# Substitutions in a minibinder against a Desulfosarcina histidine kinase domain protein

The target was a signal transduction histidine kinase dimerisation/phosphoacceptor domain-containing protein from Desulfosarcina, or possibly one domain of it.

Target sequence: MVPEATKALSEKQVVTHEFVNSLTSVRSLSALLADYPGLDAGDRNRFINIVRDETERLVRLMDRLNVVTETTA

Starting binder sequence: PSPAERRVARREGRLYRLFRRGNKAYLLGASSEELEEIAQEIFEELEEAEELGEDLAEVVDPNALAGFMAVMVFKGSPKFKRKGMRFLRIAAAL

Predicted starting complex, target first:
């Protein structure tokens, strides 16, 4: 059985790791889109869509992080 | 679960941990060599999954795959750039 405080801490760890993953994707793909020669229009469009998805996910993760921080405070 | 399902689940777990390690290393400024070591393990897992006919959507989050493969395309040596672009396109199609 997981205590309430431990459960909240585990949720904070999950949110933090998912934040790191999404931030990596946005950072690496935007750099590739800006600087990598030879990217065709199809690939560029698909990668832009991933960046958009992950940016929206980051917004949701920020909200989750605020909730988790307030709950454990 | 069947033996094949257990194999896929174990691969999913290993890949999840590899992407966490790689993403953290990238954001903390790890060298290309350190990132390539992690990417090599990822490539071995993905290539084995392909060889065994496993569905890559079951073993990896497509957007996490795309993100780290983009790191290889941008920072990797020529071999890692080529494999990175291959799997980046696969991830984008999932």
């Amino acid at each position: 059985m997981v205590p309430e405080a431990t459960k909240a801490l585990s949720e904070k760890q999950v949110v933090t790791h998912e934040f790191v993953n999404s931030l990596t994707s946005v950072r690496s793909l935007s750099a590739l889109l800006a600087d990598y020669p030879g990217l065709d229009a199809g690939d560029r469009n698909r990668f832009i869509n991933i960046v958009r998805d992950e940016t929206e996910r980051l917004v949701r993760l920020m909200d989750r992080l605020n909730v988790v921080t307030e709950t454990t405070a | 679960p069947s033996p094949a399902e257990r194999r896929v689940a174990r691969r999913e777990g290993r890949l999840y941990r590899l992407f966490r390690r790689g993403n953290k290393a990238y954001l903390l400024g790890a060298s290309s060599e350190e990132l390539e070591e992690i990417a090599q393990e990822i490539f071995e897992e993905l290539e084995e999954a392909e060889e065994l006919g496993e569905d890559l959507a079951e073993v990896v989050d497509p957007n996490a795959l795309a993100g780290f493969m983009a790191v290889m395309v941008f920072k990797g040596s020529p071999k890692f750039k080529r494999k990175g672009m291959r799997f980046l396109r696969i991830a984008a199609a999932l």

All structures and outcomes described here were predicted by computation, and none was checked by experiment.

Step 1. Binder Leu88 to Val, in helix 4, was predicted to be harmless. Leucine lay against target Leu29 and Phe47, whereas the shorter valine reached only Phe47, suggesting that the Leu29 contact was dispensable. With no advantage gained, the starting sequence remained the working design.

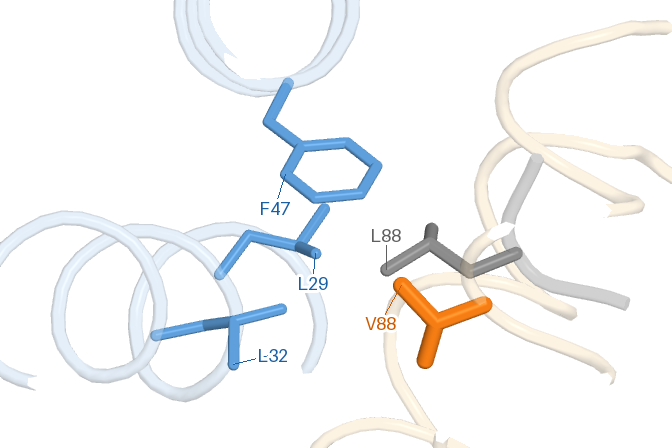
Binder Leu88 to Val, with the old side chain in gray, the new in orange, and target Leu29, Leu32 and Phe47 in blue. Here and below, any dashes link polar atoms that lie close in one sampled model; the description keeps to bonds found in a majority of the models.

Step 2. With binder Tyr26 to Asp, in helix 1, the modelled interface deteriorated. The tyrosine had covered target Thr24, Arg27 and Ser28, and the variant could not be placed reliably on the target. A short, charged side chain was probably a poor replacement for the broad ring.

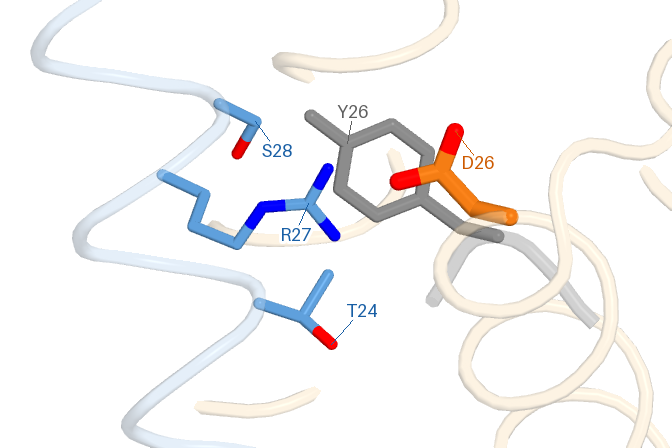
Binder Tyr26 to Asp, with target Thr24, Arg27 and Ser28.

Step 3. Binder Arg89 to Asn, in helix 4, was computed to be unfavorable. Arginine had rested against target Asp43 and formed a salt bridge with it. No dependable binding arrangement emerged with asparagine, which presumably lacked both the reach and the charge for this pairing.

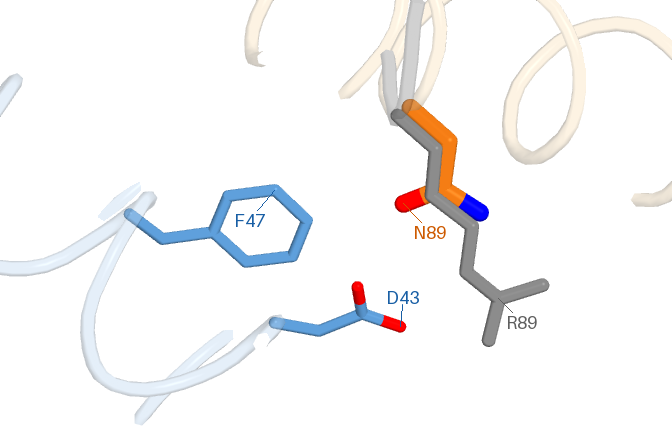
Binder Arg89 to Asn, with target Asp43 and Phe47.

Step 4. Binder Ala92 to Glu, also in helix 4, was predicted to be harmful. Alanine had sat against target Arg46. Although glutamate might have paired with that arginine, the variant's position was uncertain, perhaps because a larger, charged group fitted poorly near target Phe47 and Ile50.

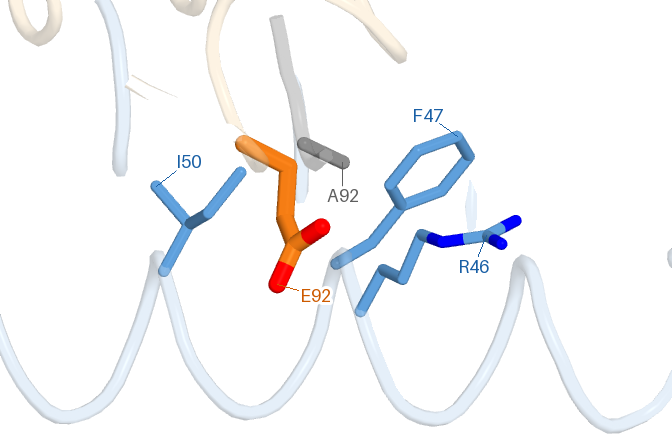
Binder Ala92 to Glu, with target Arg46, Phe47 and Ile50.

Step 5. Binder Ala64 to Lys, in helix 3, was computed to be neutral. Alanine only grazed target Ser25. Lysine reached target Asn21 but brought its positive charge close to target Arg57, so repulsion may have offset the added contact. The substitution was not kept.

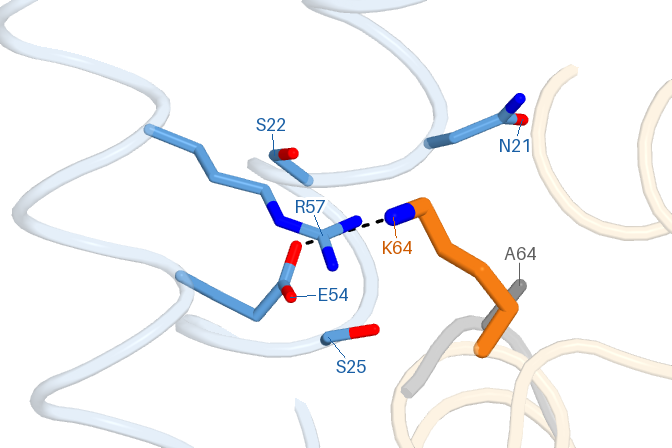
Binder Ala64 to Lys, with target Asn21, Ser22, Ser25, Glu54 and Arg57.

Step 6. After binder Val71 to Leu, in helix 3, the modelled interface deteriorated. Valine made only glancing contact with target Thr24 and Ser28, yet the leucine variant gave no trustworthy complex. There may have been too little room for a longer side chain.

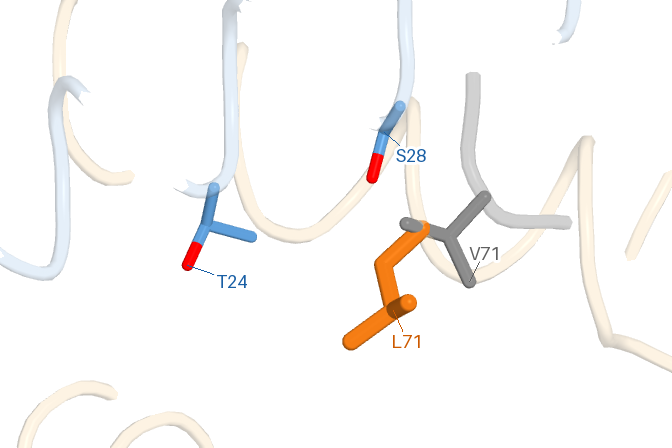
Binder Val71 to Leu, with target Thr24 and Ser28.

Step 7. Binder Lys24 to Arg, in helix 1, left the modelled interface about as good as before. Both positively charged residues merely brushed target Val20, consistent with a peripheral position. Lysine was retained.

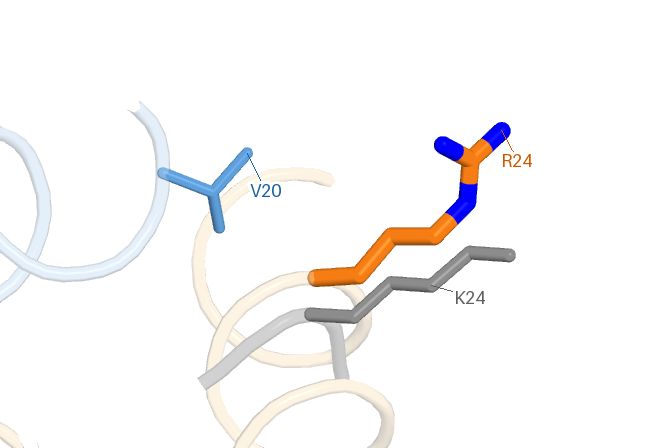
Binder Lys24 to Arg, with target Val20.

Step 8. Binder Asn23 to Arg, in helix 1, was computed to be unfavorable. Asparagine had hydrogen-bonded to target Asn21 while lying against Thr24. The arginine variant could not be positioned with confidence, which suggested that this site suited a compact polar group better than a long, charged one.

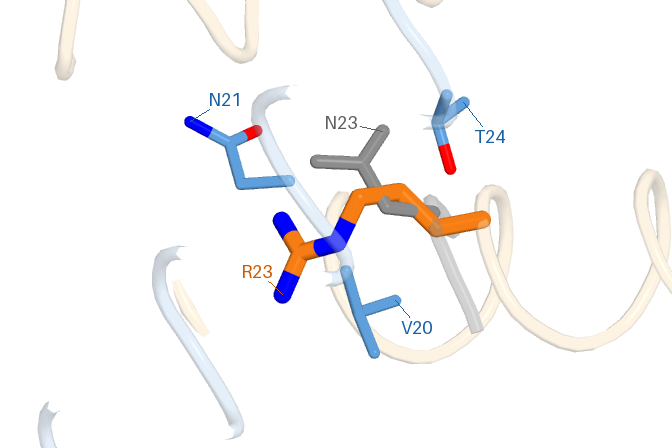
Binder Asn23 to Arg, with target Val20, Asn21 and Thr24.

Step 9. With binder Ala64 to His, the modelled interface improved. Where alanine had scarcely met the target, histidine lay against target Asn21 and hydrogen-bonded to Ser22, Glu54 and Arg57. Its largely uncharged ring can both donate and accept hydrogen bonds, which may explain why it helped where lysine had not. Binder Tyr16 also gained a hydrogen bond to target Glu18, although binder Asp61 came near the like-charged target Glu54 and binder Leu88 lost contact with target Leu29. This variant became the working design.

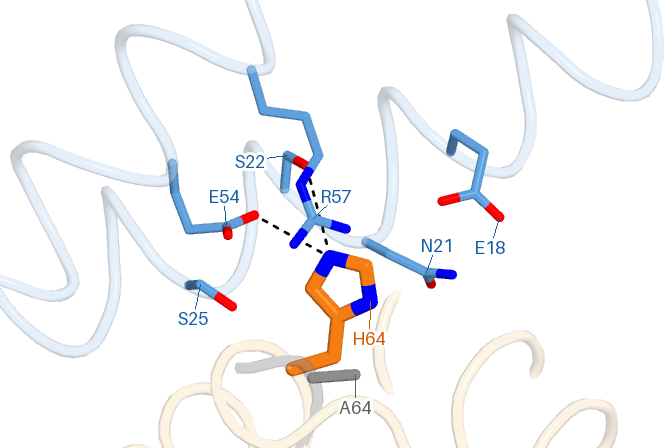
Binder Ala64 to His, with target Glu18, Asn21, Ser22, Ser25, Glu54 and Arg57.

Step 10. Binder Val71 to Gln was predicted to be very harmful. The light contact with target Thr24 and Ser28 gave way to an unreliable complex. Since glutamine is polar, leucine is nonpolar and both are longer than valine, length was a plausible shared difficulty.

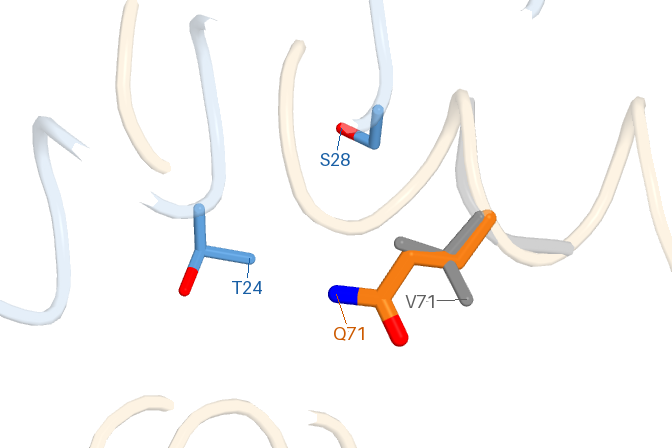
Binder Val71 to Gln, with target Thr24 and Ser28.

Step 11. Binder Asp61 to Ile, in a loop, was computed to be unfavorable. Isoleucine made no lasting target contact, so the salt bridge to target Arg57 disappeared, and binder His64 also lost its hydrogen bonds to target Ser22 and Glu54. These losses apparently outweighed any relief from removing a negative charge near target Glu54.

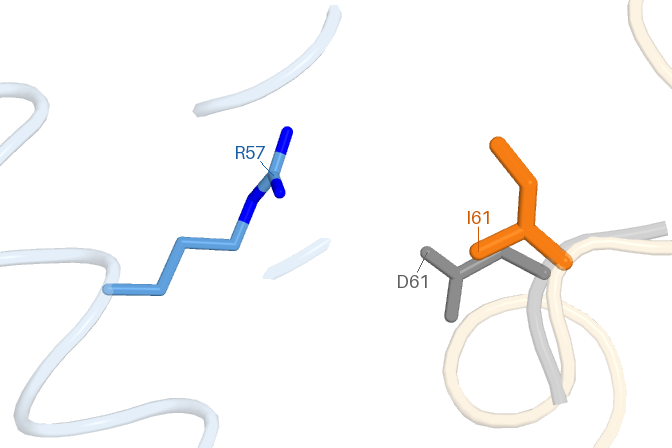
Binder Asp61 to Ile, with target Arg57.

Step 12. On changing binder Gly67 to Ile, in helix 3, the modelled interface deteriorated sharply. Glycine had approached closely enough for a backbone hydrogen bond with target Ser28. No credible placement was found with isoleucine, whose branched side chain probably held the helices apart.

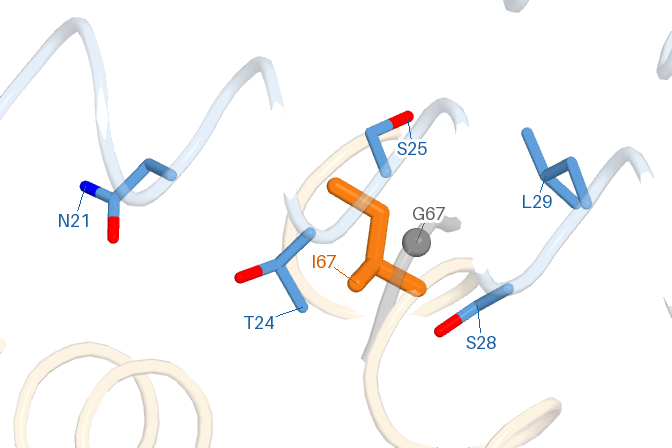
Binder Gly67 to Ile, with target Asn21, Thr24, Ser25, Ser28 and Leu29.

Step 13. Binder Arg20 to Tyr, in helix 1, was computed to be highly favorable. Arginine had touched and hydrogen-bonded to target His17. Tyrosine gave up that bond but covered both target His17 and Val20, and binder Tyr16 also settled against His17. An aromatic face seemed to suit this partly nonpolar patch better than a flexible, charged chain. The substitution was carried forward.

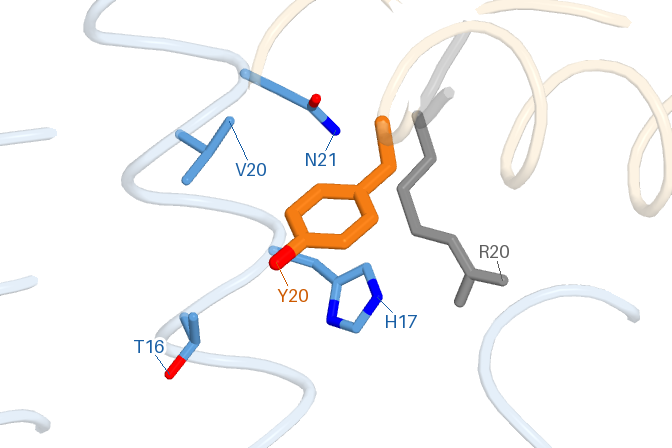
Binder Arg20 to Tyr, with target Thr16, His17, Val20 and Asn21.

Step 14. Binder Ala66 to Val, in helix 3, was predicted to be harmful. Alanine lightly touched target Leu29 and Ile50, while valine pressed against both and against Phe47. However, binder Met85 lost contact with target Tyr36. The extra bulk may have disturbed the surrounding fit, but the contacts did not clearly explain the result.

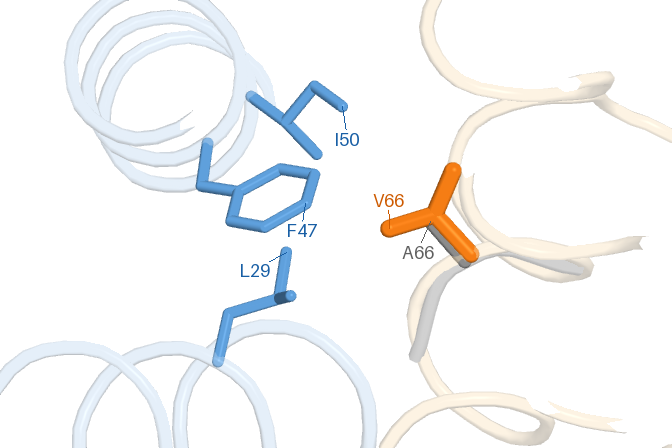
Binder Ala66 to Val, with target Leu29, Phe47 and Ile50.

Step 15. Binder Phe19 to Val, in helix 1, was predicted to be helpful. Both residues only skimmed target Asn21, so direct contact offered no explanation. Elsewhere, binder Leu88 regained its packing against target Leu29, as did binder Arg89 against target Asp43, possibly through a small shift of the binder's helices. Valine entered the working design.

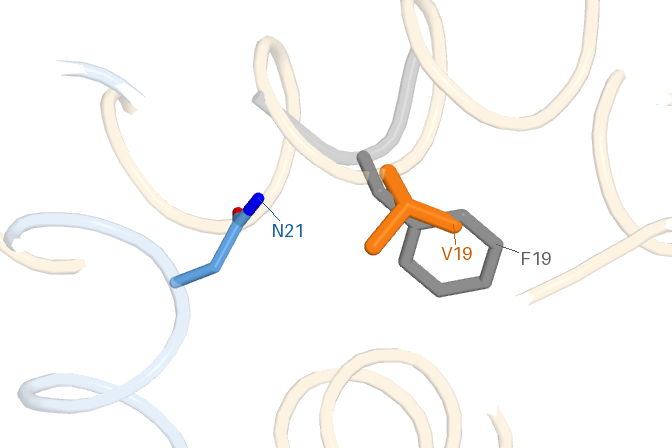
Binder Phe19 to Val, with target Asn21.

Step 16. Binder Tyr26 to Phe was predicted to be harmless but offered no gain, and was not adopted. Phenylalanine stayed against target Thr24 and lost the contact with Arg27. Taken with the aspartate variant, this suggested that the ring mattered more than its hydroxyl group.

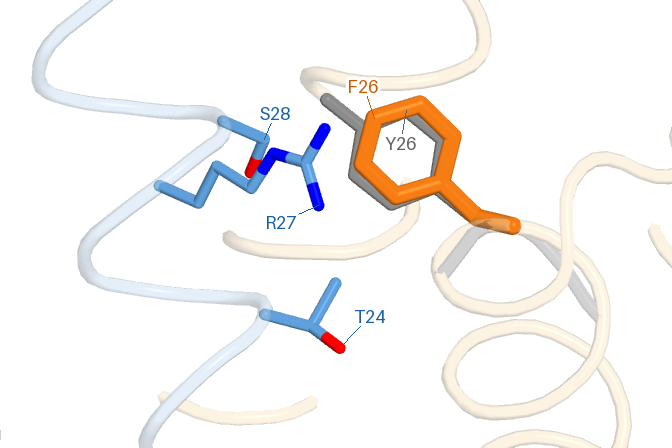
Binder Tyr26 to Phe, with target Thr24, Arg27 and Ser28.

Step 17. Binder Arg89 to Lys was computed to be neutral. Lysine preserved both the packing and the salt bridge with target Asp43, supporting the inference that a long, positive side chain was what asparagine had failed to supply. Arginine was retained.

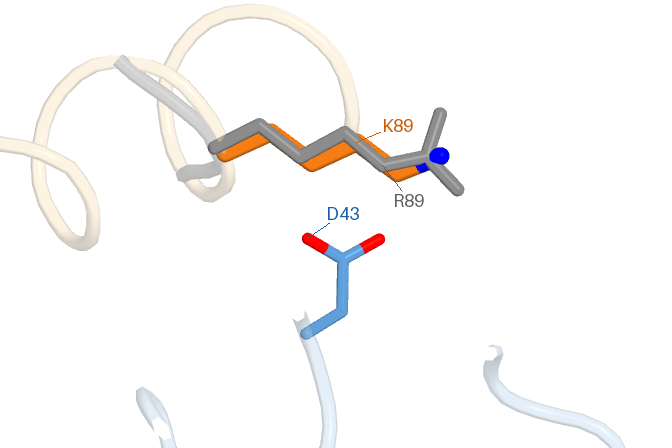
Binder Arg89 to Lys, with target Asp43.

The best design combined Phe19 to Val, Arg20 to Tyr and Ala64 to His. Its interface was modelled with confidence and was greatly improved over that of the starting design.

Final binder sequence: PSPAERRVARREGRLYRLVYRGNKAYLLGASSEELEEIAQEIFEELEEAEELGEDLAEVVDPNHLAGFMAVMVFKGSPKFKRKGMRFLRIAAAL

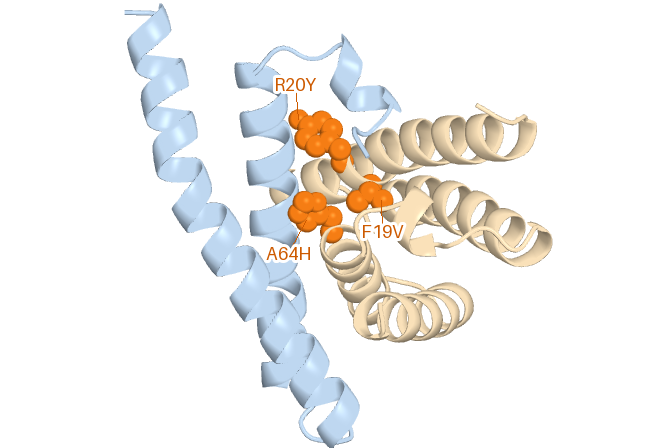
The final complex, with the target in pale blue, the binder in pale orange and the side chains that differ from the start as orange spheres.

Overall, the predictions favored aromatic side chains on binder helix 1, with tyrosine at position 20 over target His17 and Val20, and tyrosine or phenylalanine at 26 over target Thr24. Beside them, valine was preferred to phenylalanine at 19. The polar part of the interface was best served by binder Asn23 bonding to target Asn21, and binder His64 bonding to target Ser22, Glu54 and Arg57. Complementary charges were favored at binder Asp61, opposite target Arg57, and at binder position 89, where arginine or lysine met target Asp43.

Binder Ala70, Val73 and Phe74 covered a target surface that included Leu29, Leu32 and Tyr36, and binder Asn63 hydrogen-bonded to target Ser25 and Glu54, although these positions were not varied. Either leucine or valine at binder position 88 sufficed against target Phe47.

The predictions disfavored removing either salt bridge, or placing aspartate at binder position 26 or arginine at 23. They also went against every enlargement tried at binder Ala66, Gly67, Val71 and Ala92, where small residues appeared to let the two proteins sit close together.